Client: The target is an alpha-ketoglutarate-dependent dioxygenase from unclassified Dolichocephalovirinae.

Target sequence: MRADTNDAPIAYFPGFLDDGDALTFQHALRHDITWRPAEGYSVGMDHGEQFPSSAVISLLRSRLQHQTGQNLEACRPVRLHTGADAMGYQADDSISDNDRPTLMVFLGEPRPITLRTRGGINETEVMLDHGALLVLQAGAERSHEYAFWEADSLEESIVLIFKGIKA

Starting minibinder: MSKKPKAIYVLHKEVIDREGYDPDAFLGDEPSPDEPYQVVVEYEDGDEIWYEVAYFPTFKEAFDYVAEKLQ

Here is the predicted structure of the unmutated complex.
Amino acid sequence: MRADTNDAPIAYFPGFLDDGDALTFQHALRHDITWRPAEGYSVGMDHGEQFPSSAVISLLRSRLQHQTGQNLEACRPVRLHTGADAMGYQADDSISDNDRPTLMVFLGEPRPITLRTRGGINETEVMLDHGALLVLQAGAERSHEYAFWEADSLEESIVLIFKGIKA
Amino acid sequence: MSKKPKAIYVLHKEVIDREGYDPDAFLGDEPSPDEPYQVVVEYEDGDEIWYEVAYFPTFKEAFDYVAEKLQ
């Protein structure tokens, strides 16, 4: 069976944050998050609404919940220090829940995200810009995987990854 | 019964105004102040590329439309 990953269901919201706010948030996150090394990138920790790791994350979670009507889990902050950093394919846990979107707020140097259906061979690439929102919605029975491959940049990117909570 | 979207783009009028309107990238009329959210649904089938455009007054209504199209 061939996967239909060239039509991976995404929605892209450029300018979700204006450039000034996005720059301010990026700066604050750089200082507010305790970044820990992973394999080729850095991750932060967010303990959810009760114990937020950053005022920026708390603000964005609240704004996204208000604007989308989604209840959101703890944020997974990812930091790609330069284009030499890379994050291999990560599973999007929405495989069994069509109403459980993944919301990504992107900050910093523009960078492509690569998407595929779990176990699929066809990849789709989306260029993420400073201050943009990307929405991944698991439609059918297939989950998505996403990756940030090496890029030709010397600048930082930060991705804030929120998931919807099953109602 | 329609083909699944390739991509969906959602722009607020303030974003379009701030960054300049590009009709080749985001087809359709400029959004009005009363419905400032433009949603552009891009389809591709072989060599054919086409678009559906809709306008909404709020982010949530645009988001709900996007969610419907992605199902």
């Amino acid at each position: 069976m061939r996967a239909d990953t060239n039509d991976a269901p995404i929605a892209y919201f450029p300018g979700f944050l204006d450039d000034g706010d996005a720059l301010t948030f990026q700066h604050a996150l750089r200082h507010d998050i305790t970044w820990r090394p992973a394999e080729g990138y850095s991750v932060g920790m967010d303990h959810g609404e009760q114990f937020p790791s950053s005022a920026v994350i708390s603000l964005l979670r609240s704004r996204l919940q208000h604007q989308t009507g989604q209840n959101l889990e703890a944020c997974r902050p990812v930091r790609l220090h330069t284009g030499a950093d890379a994050m291999g394919y990560q599973a999007d846990d929405s495989i069994s829940d069509n109403d459980r979107p993944t919301l990504m707020v992107f900050l910093g140097e523009p960078r492509p995200i690569t998407l595929r259906t779990r176990g699929g061979i066809n990849e789709t690439e989306v260029m993420l810009d400073h201050g943009a929102l990307l929405v991944l919605q698991a439609g059918a029975e297939r989950s998505h995987e996403y990756a940030f491959w090496e890029a030709d940049s010397l600048e930082e990117s930060i991705v804030l990854i929120f998931k919807g909570i099953k109602a | 019964m329609s083909k699944k979207p390739k991509a969906i783009y959602v722009l607020h009028k303030e974003v379009i105004d701030r960054e300049g309107y590009d009709p080749d990238a985001f087809l359709g009329d400029e959004p009005s102040p009363d419905e400032p959210y433009q949603v552009v649904v891009e389809y591709e089938d072989g060599d054919e590329i086409w678009y559906e455009v809709a306008y909404f007054p709020t982010f949530k209504e645009a988001f709900d439309y996007v969610a419907e199209k992605l199902q």

Consultant: All structures and binding effects here are computed predictions that experiments would have to confirm.

Client: What does Y9R+E35K do to the starting binder?

Consultant: It is predicted to be tolerated, ranking about level, so the starting design remains the parent. In the binder's first strand, Y9 only grazes target Y12, and arginine grazes Y12 and P14. Binder loop position 35 has no steady contact with either charge.

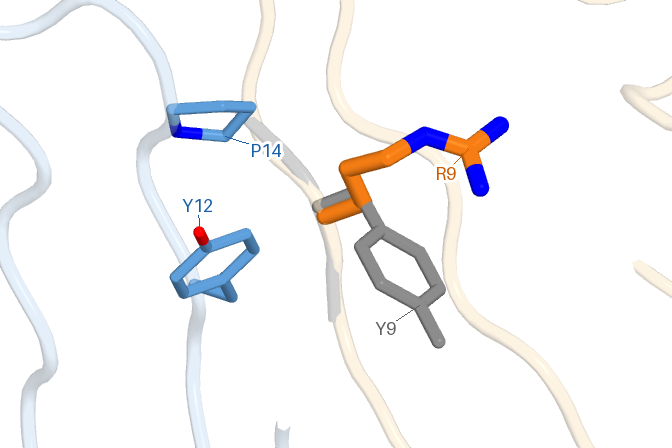
Y9R beside target Y12 and P14, with the old side chain gray, the new one orange and target residues blue. Here and below, any dashes link polar atoms that lie close in one sampled model; the discussion ignores those that don't recur across predictions.

Client: How about K6Q+I8W?

Consultant: The calculation strongly disfavors it. Binder K6 scarcely reaches the target, but I8 packs against target A11 and shares a backbone hydrogen bond with Y12, pairing strand with strand. The candidate has no reliable pose to inspect, though tryptophan may crowd that pairing.

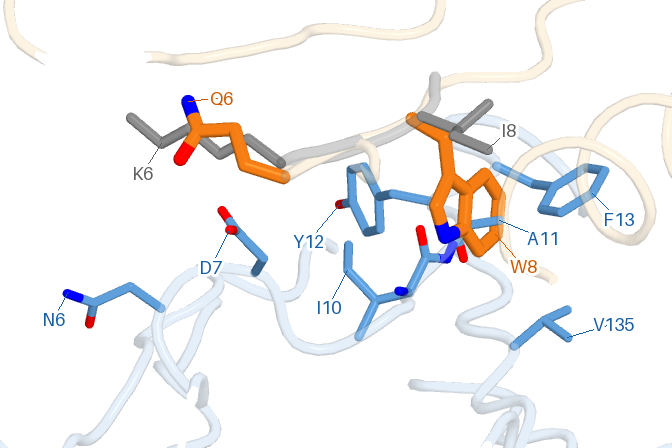
I8W and K6Q overlaid on the parent's pose, near target I10, A11 and Y12.

Client: And V15E+K60E?

Consultant: That ranks far lower, with no convincing placement. V15, in the binder's first helix, rests on target G15, and K60, in its second helix, lies against target T68. Either glutamate could disturb this packing, and added acid may suit the target's nearby aspartates poorly.

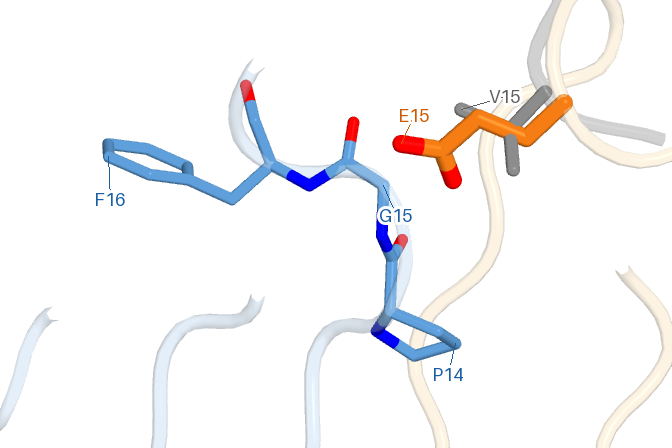
V15E overlaid on the parent's pose, beside target P14, G15 and F16.

Client: What happens with F63R+L70E?

Consultant: It is predicted to be severely damaging. On the binder's second helix, F63 packs against target F13, T68 and V135, and L70 against P9 and Q137. The new binding mode is uncertain, but burying charges in these largely nonpolar spots would probably be costly.

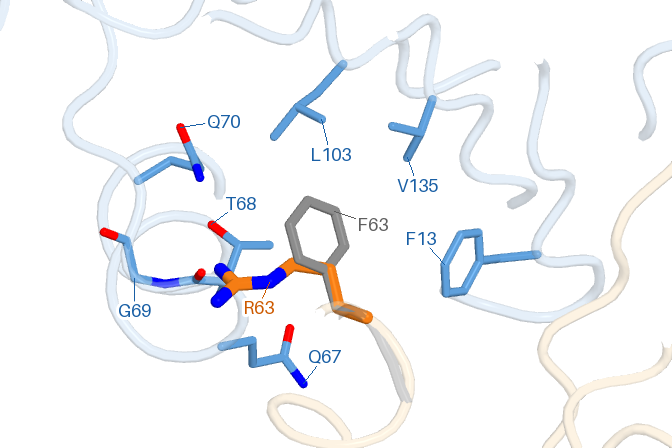
F63R overlaid on the parent's pose, among target F13, T68 and V135.

Client: What about I8V+V15A?

Consultant: It underperforms in silico, plainly though less drastically. Both mutations trim binder side chains, which cover target A11 and G15 respectively. Lost nonpolar contact is a plausible cause, but there is no dependable pose to confirm it.

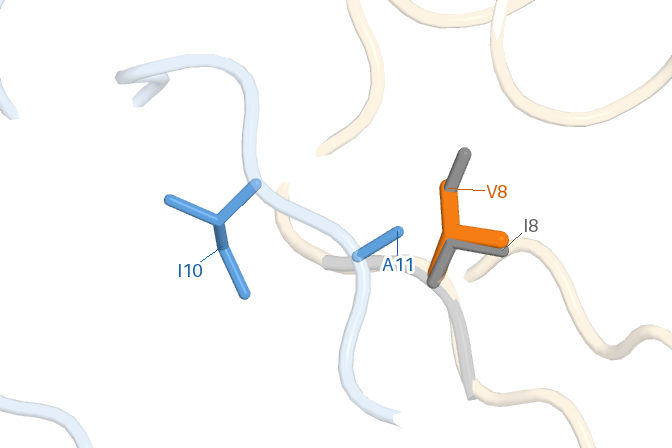
I8V overlaid on the parent's pose, next to target I10 and A11.

Client: How does Y9W+V10Y+V66I fare?

Consultant: It ranks far below the parent and cannot be placed with confidence. Binder Y9 and V66 make only glancing contacts, whereas V10 hydrogen-bonds to the backbone of target Y12 and packs on F13. Tyrosine might not fit there, although the three mutations cannot be separated.

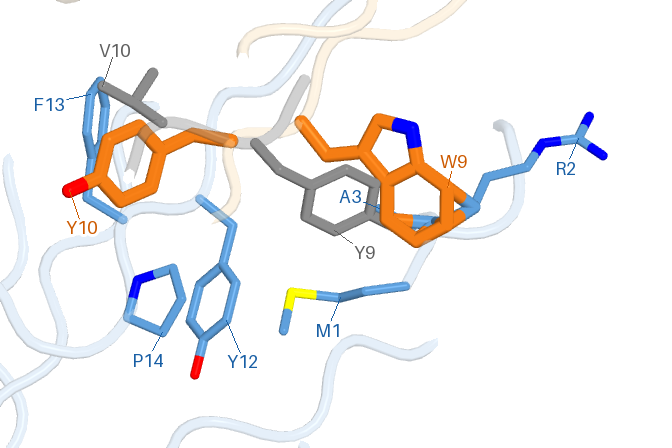
V10Y and Y9W near target Y12, F13 and P14.

Client: What comes of A7G+K60T+F63P?

Consultant: It is predicted to destabilize the complex greatly, leaving the pose unresolved. Binder A7 only brushes target I10, but K60 and F63 both pack on T68. Proline removes the aromatic ring and may kink the helix, while glycine could loosen the strand.

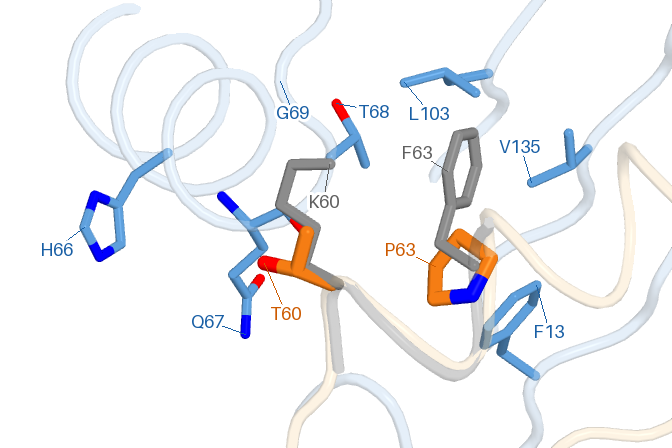
F63P and K60T overlaid on the parent's pose, near target F13, T68 and V135.

Client: And I8Q+F59L?

Consultant: The calculation disfavors it heavily and settles on no pose. Binder F59 nestles against target F13, F16 and Q67, an aromatic patch that leucine may fill less well. Glutamine also puts a polar group where binder I8 covers target A11.

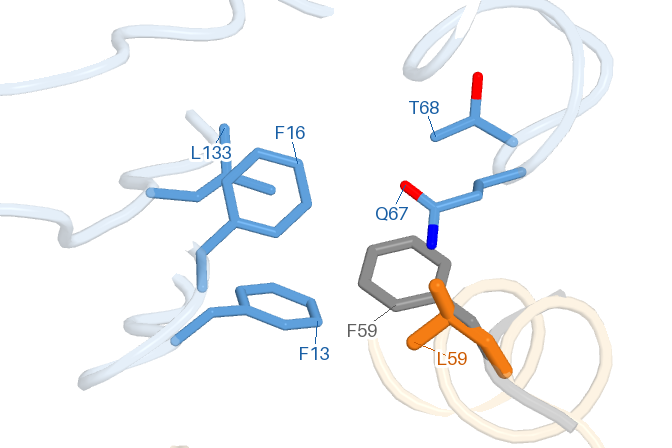
F59L overlaid on the parent's pose, by target F13, F16 and Q67.

Client: What about I8W+R18Q+V66I?

Consultant: It underperforms badly in silico, without a trustworthy pose. Binder R18 just skims target G15, and V66 skims A11 and F13. Both candidates carrying I8W fall steeply, which suggests limited room over target A11, though neither isolates that mutation.

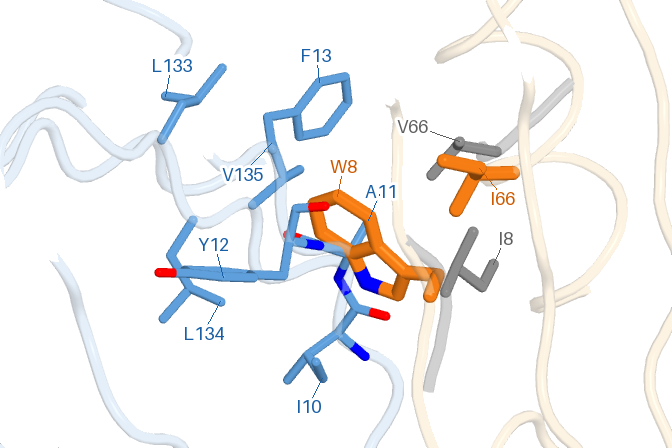
I8W and V66I overlaid on the parent's pose, near target A11, Y12 and F13.

Client: How does Y9T+R18Y+F63L compare?

Consultant: It ranks much lower, and its docking is unclear. Binder Y9 and R18 are peripheral, so suspicion falls on losing the F63 ring against target F13, T68 and V135. Being hydrophobic may not be enough at that position.

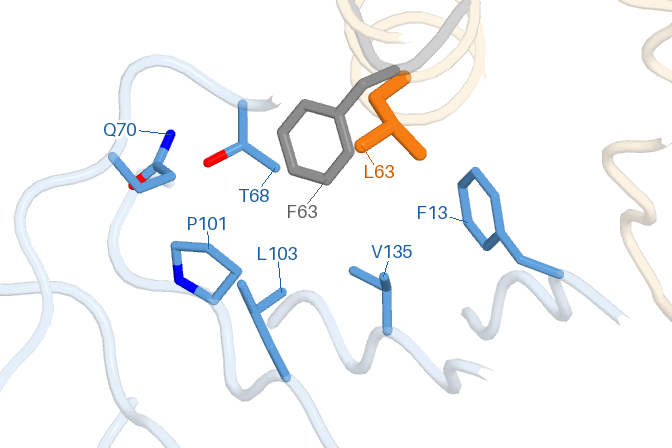
F63L overlaid on the parent's pose, among target F13, T68 and V135.

Client: What does I8K+K60R do?

Consultant: It is predicted to be clearly damaging, with no firm pose. Arginine keeps the charge of binder K60 beside target T68, while lysine replaces the branched, nonpolar I8 over target A11. The latter is the bigger chemical change, but either could matter.

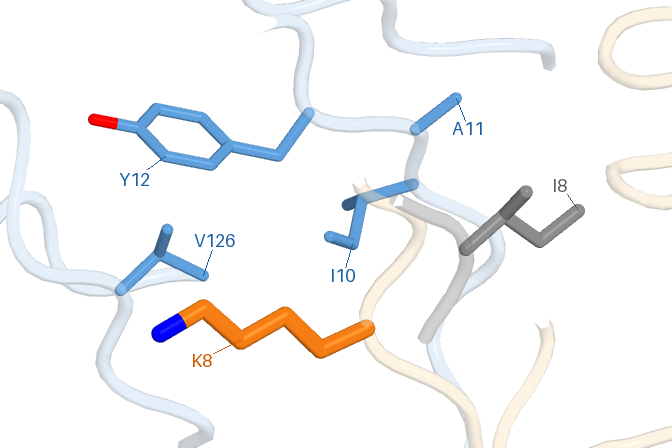
I8K overlaid on the parent's pose, beside target I10, A11 and Y12.

Client: And E35K+L70W+Q71A?

Consultant: It is strongly favored by the calculation and becomes the parent. Binder L70 reaches only target P9 and Q137. Tryptophan keeps those, adds I10, A11 and V135, and makes a hydrogen bond to Q137 involving backbone. Binder F59 also gains target T68 and L133. Binder positions 35 and 71 have no steady contact before or after, so the broad indole ring is the likeliest contributor.

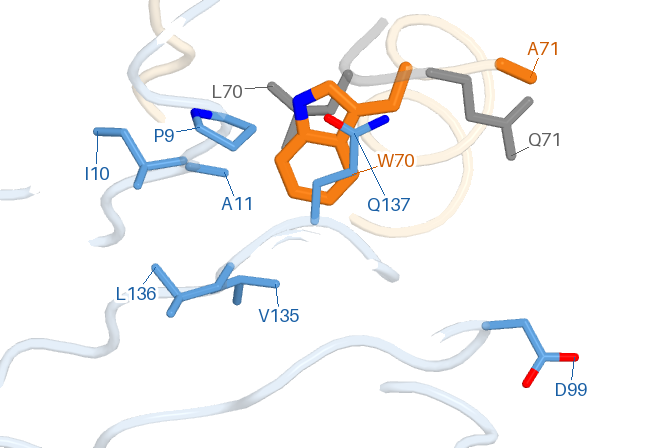
L70W and Q71A near target P9, I10, A11, V135 and Q137.

Client: What happens with P33E+W70L on that parent?

Consultant: It underperforms by a wide margin in silico. Leucine at binder position 70 retreats to target P9 and Q137, without the hydrogen bond. Binder F59 loses target L133 and V66 loses A11, although A7 gains I10. Binder loop position 33 stays off the interface, so this supports the importance of tryptophan, unless P33E affects the fold.

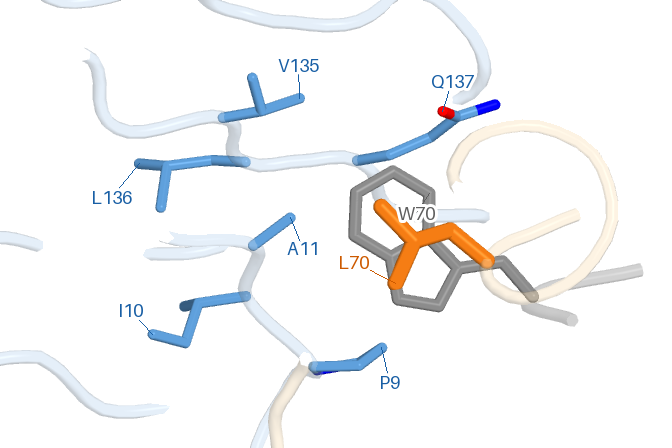
W70L beside target P9, A11, V135 and Q137.

Client: How about R18E+V66E?

Consultant: It is predicted to destabilize the complex sharply, and no credible pose emerges. Binder V66 packs on target A11 in this parent, a poor setting for a carboxylate. Binder R18 lightly contacts target G15 and D18, so reversing its charge could add repulsion.

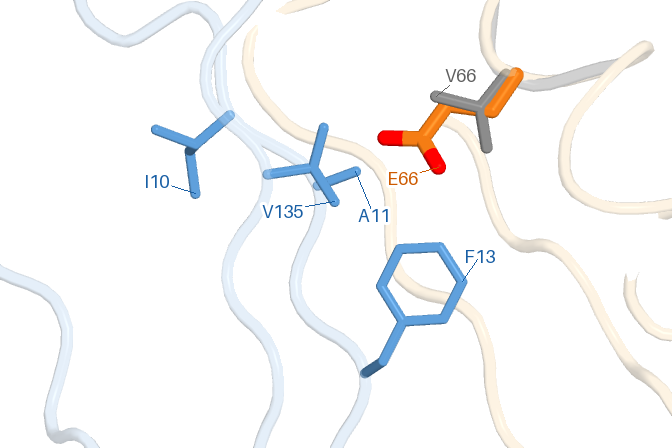
V66E overlaid on the parent's pose, near target A11, F13 and V135.

Client: And K60Q+W70F?

Consultant: That ranks far lower, with its placement uncertain. Binder K60 now only brushes target Q67, T68 and G69, while W70 spreads across P9, I10, A11, V135 and Q137. Phenylalanine, like leucine, may be too small for that surface, though K60Q could share the blame.

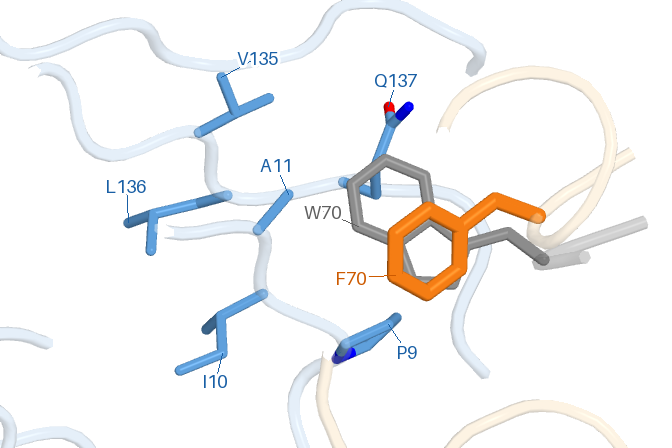
W70F near target P9, A11, V135 and Q137.

Client: What does E19R+V66T give?

Consultant: It is predicted to be clearly advantageous and is carried forward as the parent. Binder E19, in the first helix, sits near the like-charged target D19. Arginine instead forms salt bridges with target D19 and D129 and hydrogen-bonds to the H130 backbone. Binder T66 keeps valine's packing on target A11 and adds a hydrogen bond to Q137 involving backbone. Binder F63 gains target L103, while W70 trades I10, A11 and V135 for D7 and A8. Turning repulsion into attraction is a persuasive explanation, but both mutations may contribute.

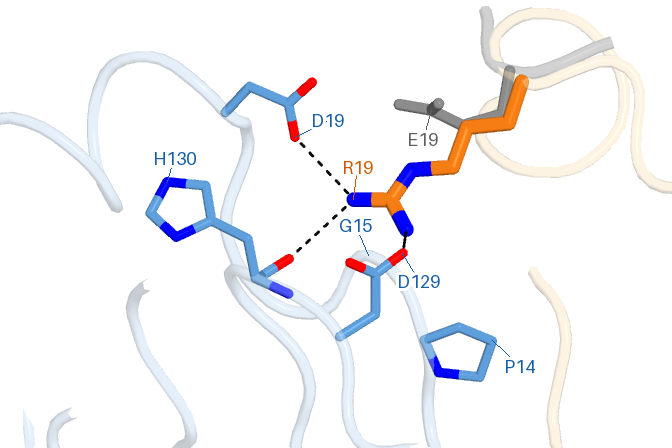
E19R with target D19, D129 and H130.

Client: What about F59H+A67V?

Consultant: The calculation strongly disfavors it and offers no secure pose. Binder F59 packs against target F13, F16, Q67, T68 and L133, a mostly greasy site that probably suits the smaller, polar histidine poorly. Binder A67 hardly reaches target Q137, but valine there could also strain the helix.

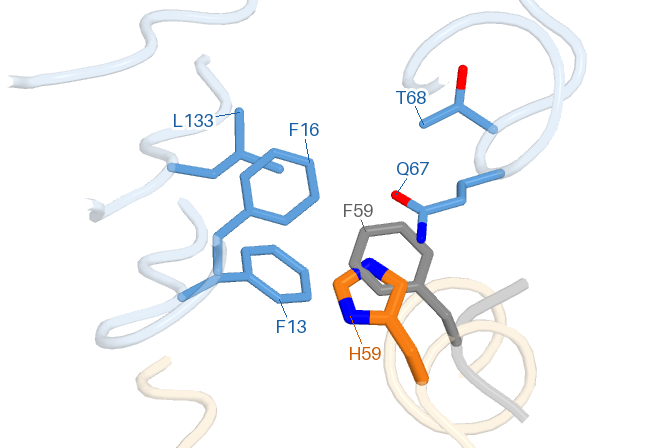
F59H among target F13, F16, Q67, T68 and L133.

Client: How does Y9K+R19Y+A67Q fare?

Consultant: It plainly underperforms in silico. Tyrosine at binder position 19 only grazes target D19, giving up both salt bridges and the H130 hydrogen bond. Binder position 9 shifts its packing from target Y12 to P14, and the binder's new Q67 packs on target P101 and hydrogen-bonds to Q137. Those contacts apparently cannot make up for the lost arginine.

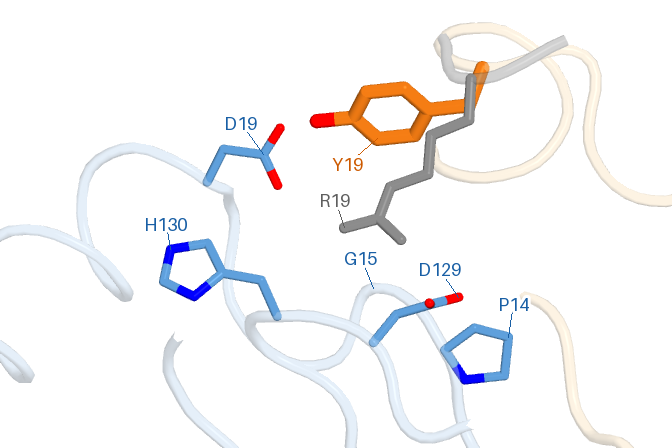
R19Y near target D19, D129 and H130.

Client: And K6R+A7D+F63I?

Consultant: It is predicted to be very damaging, with no well-defined pose. Binder K6 and A7 touch the target only lightly, while F63 packs on target F13, T68, Q70, L103 and V135. Isoleucine probably cannot fill that space, and aspartate may weaken the binder's strand.

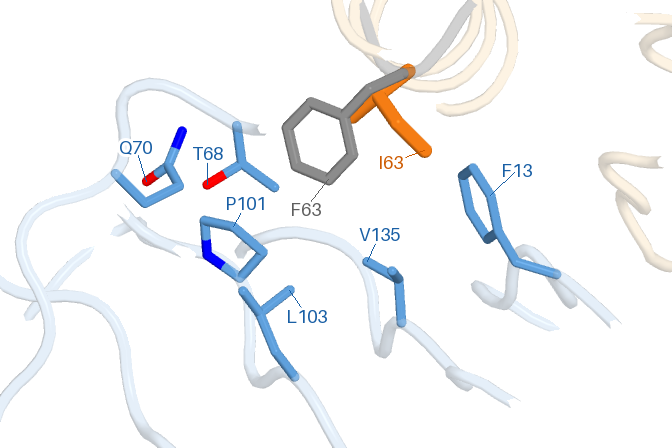
F63I overlaid on the parent's pose, among target F13, T68, Q70, L103 and V135.

Client: Which design is best overall?

Consultant: The one carrying E19R+E35K+V66T+L70W+Q71A, which ranks far above the start and has a confidently predicted interface.

Final sequence: MSKKPKAIYVLHKEVIDRRGYDPDAFLGDEPSPDKPYQVVVEYEDGDEIWYEVAYFPTFKEAFDYTAEKWA

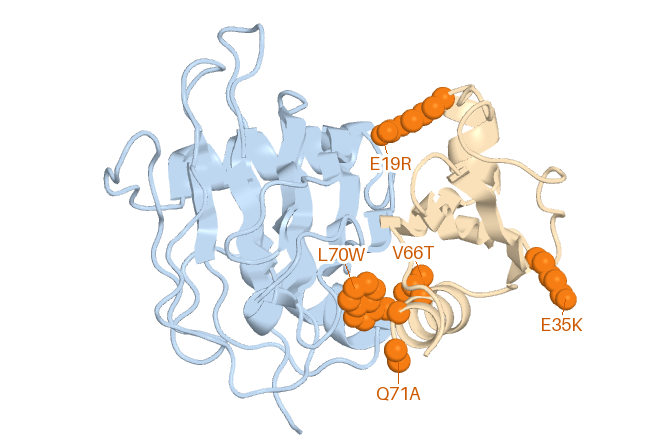
The final complex, with the target pale blue, the binder pale orange and side chains that differ from the start as orange spheres.

Client: What does this target want from a binder?

Consultant: The predictions favor a strand that pairs with the backbone of target Y12, with branched, nonpolar binder I8 and V10 covering target A11 and F13. Alongside it, binder L11 and V15 rest on target P14 and G15. On the second helix, they favor phenylalanines at binder positions 59 and 63 for the patch around target F13, T68 and V135, a compact uncharged residue such as threonine at 66, and tryptophan at 70 against target P9 and Q137. Binder position 19 does best with arginine facing target D19 and D129.

They disfavor candidates that shrink those aromatic anchors, put charge into the nonpolar contacts, crowd the paired strand or place acid near the target's aspartates. Because every candidate changes several residues at once, these preferences for individual positions remain inferences.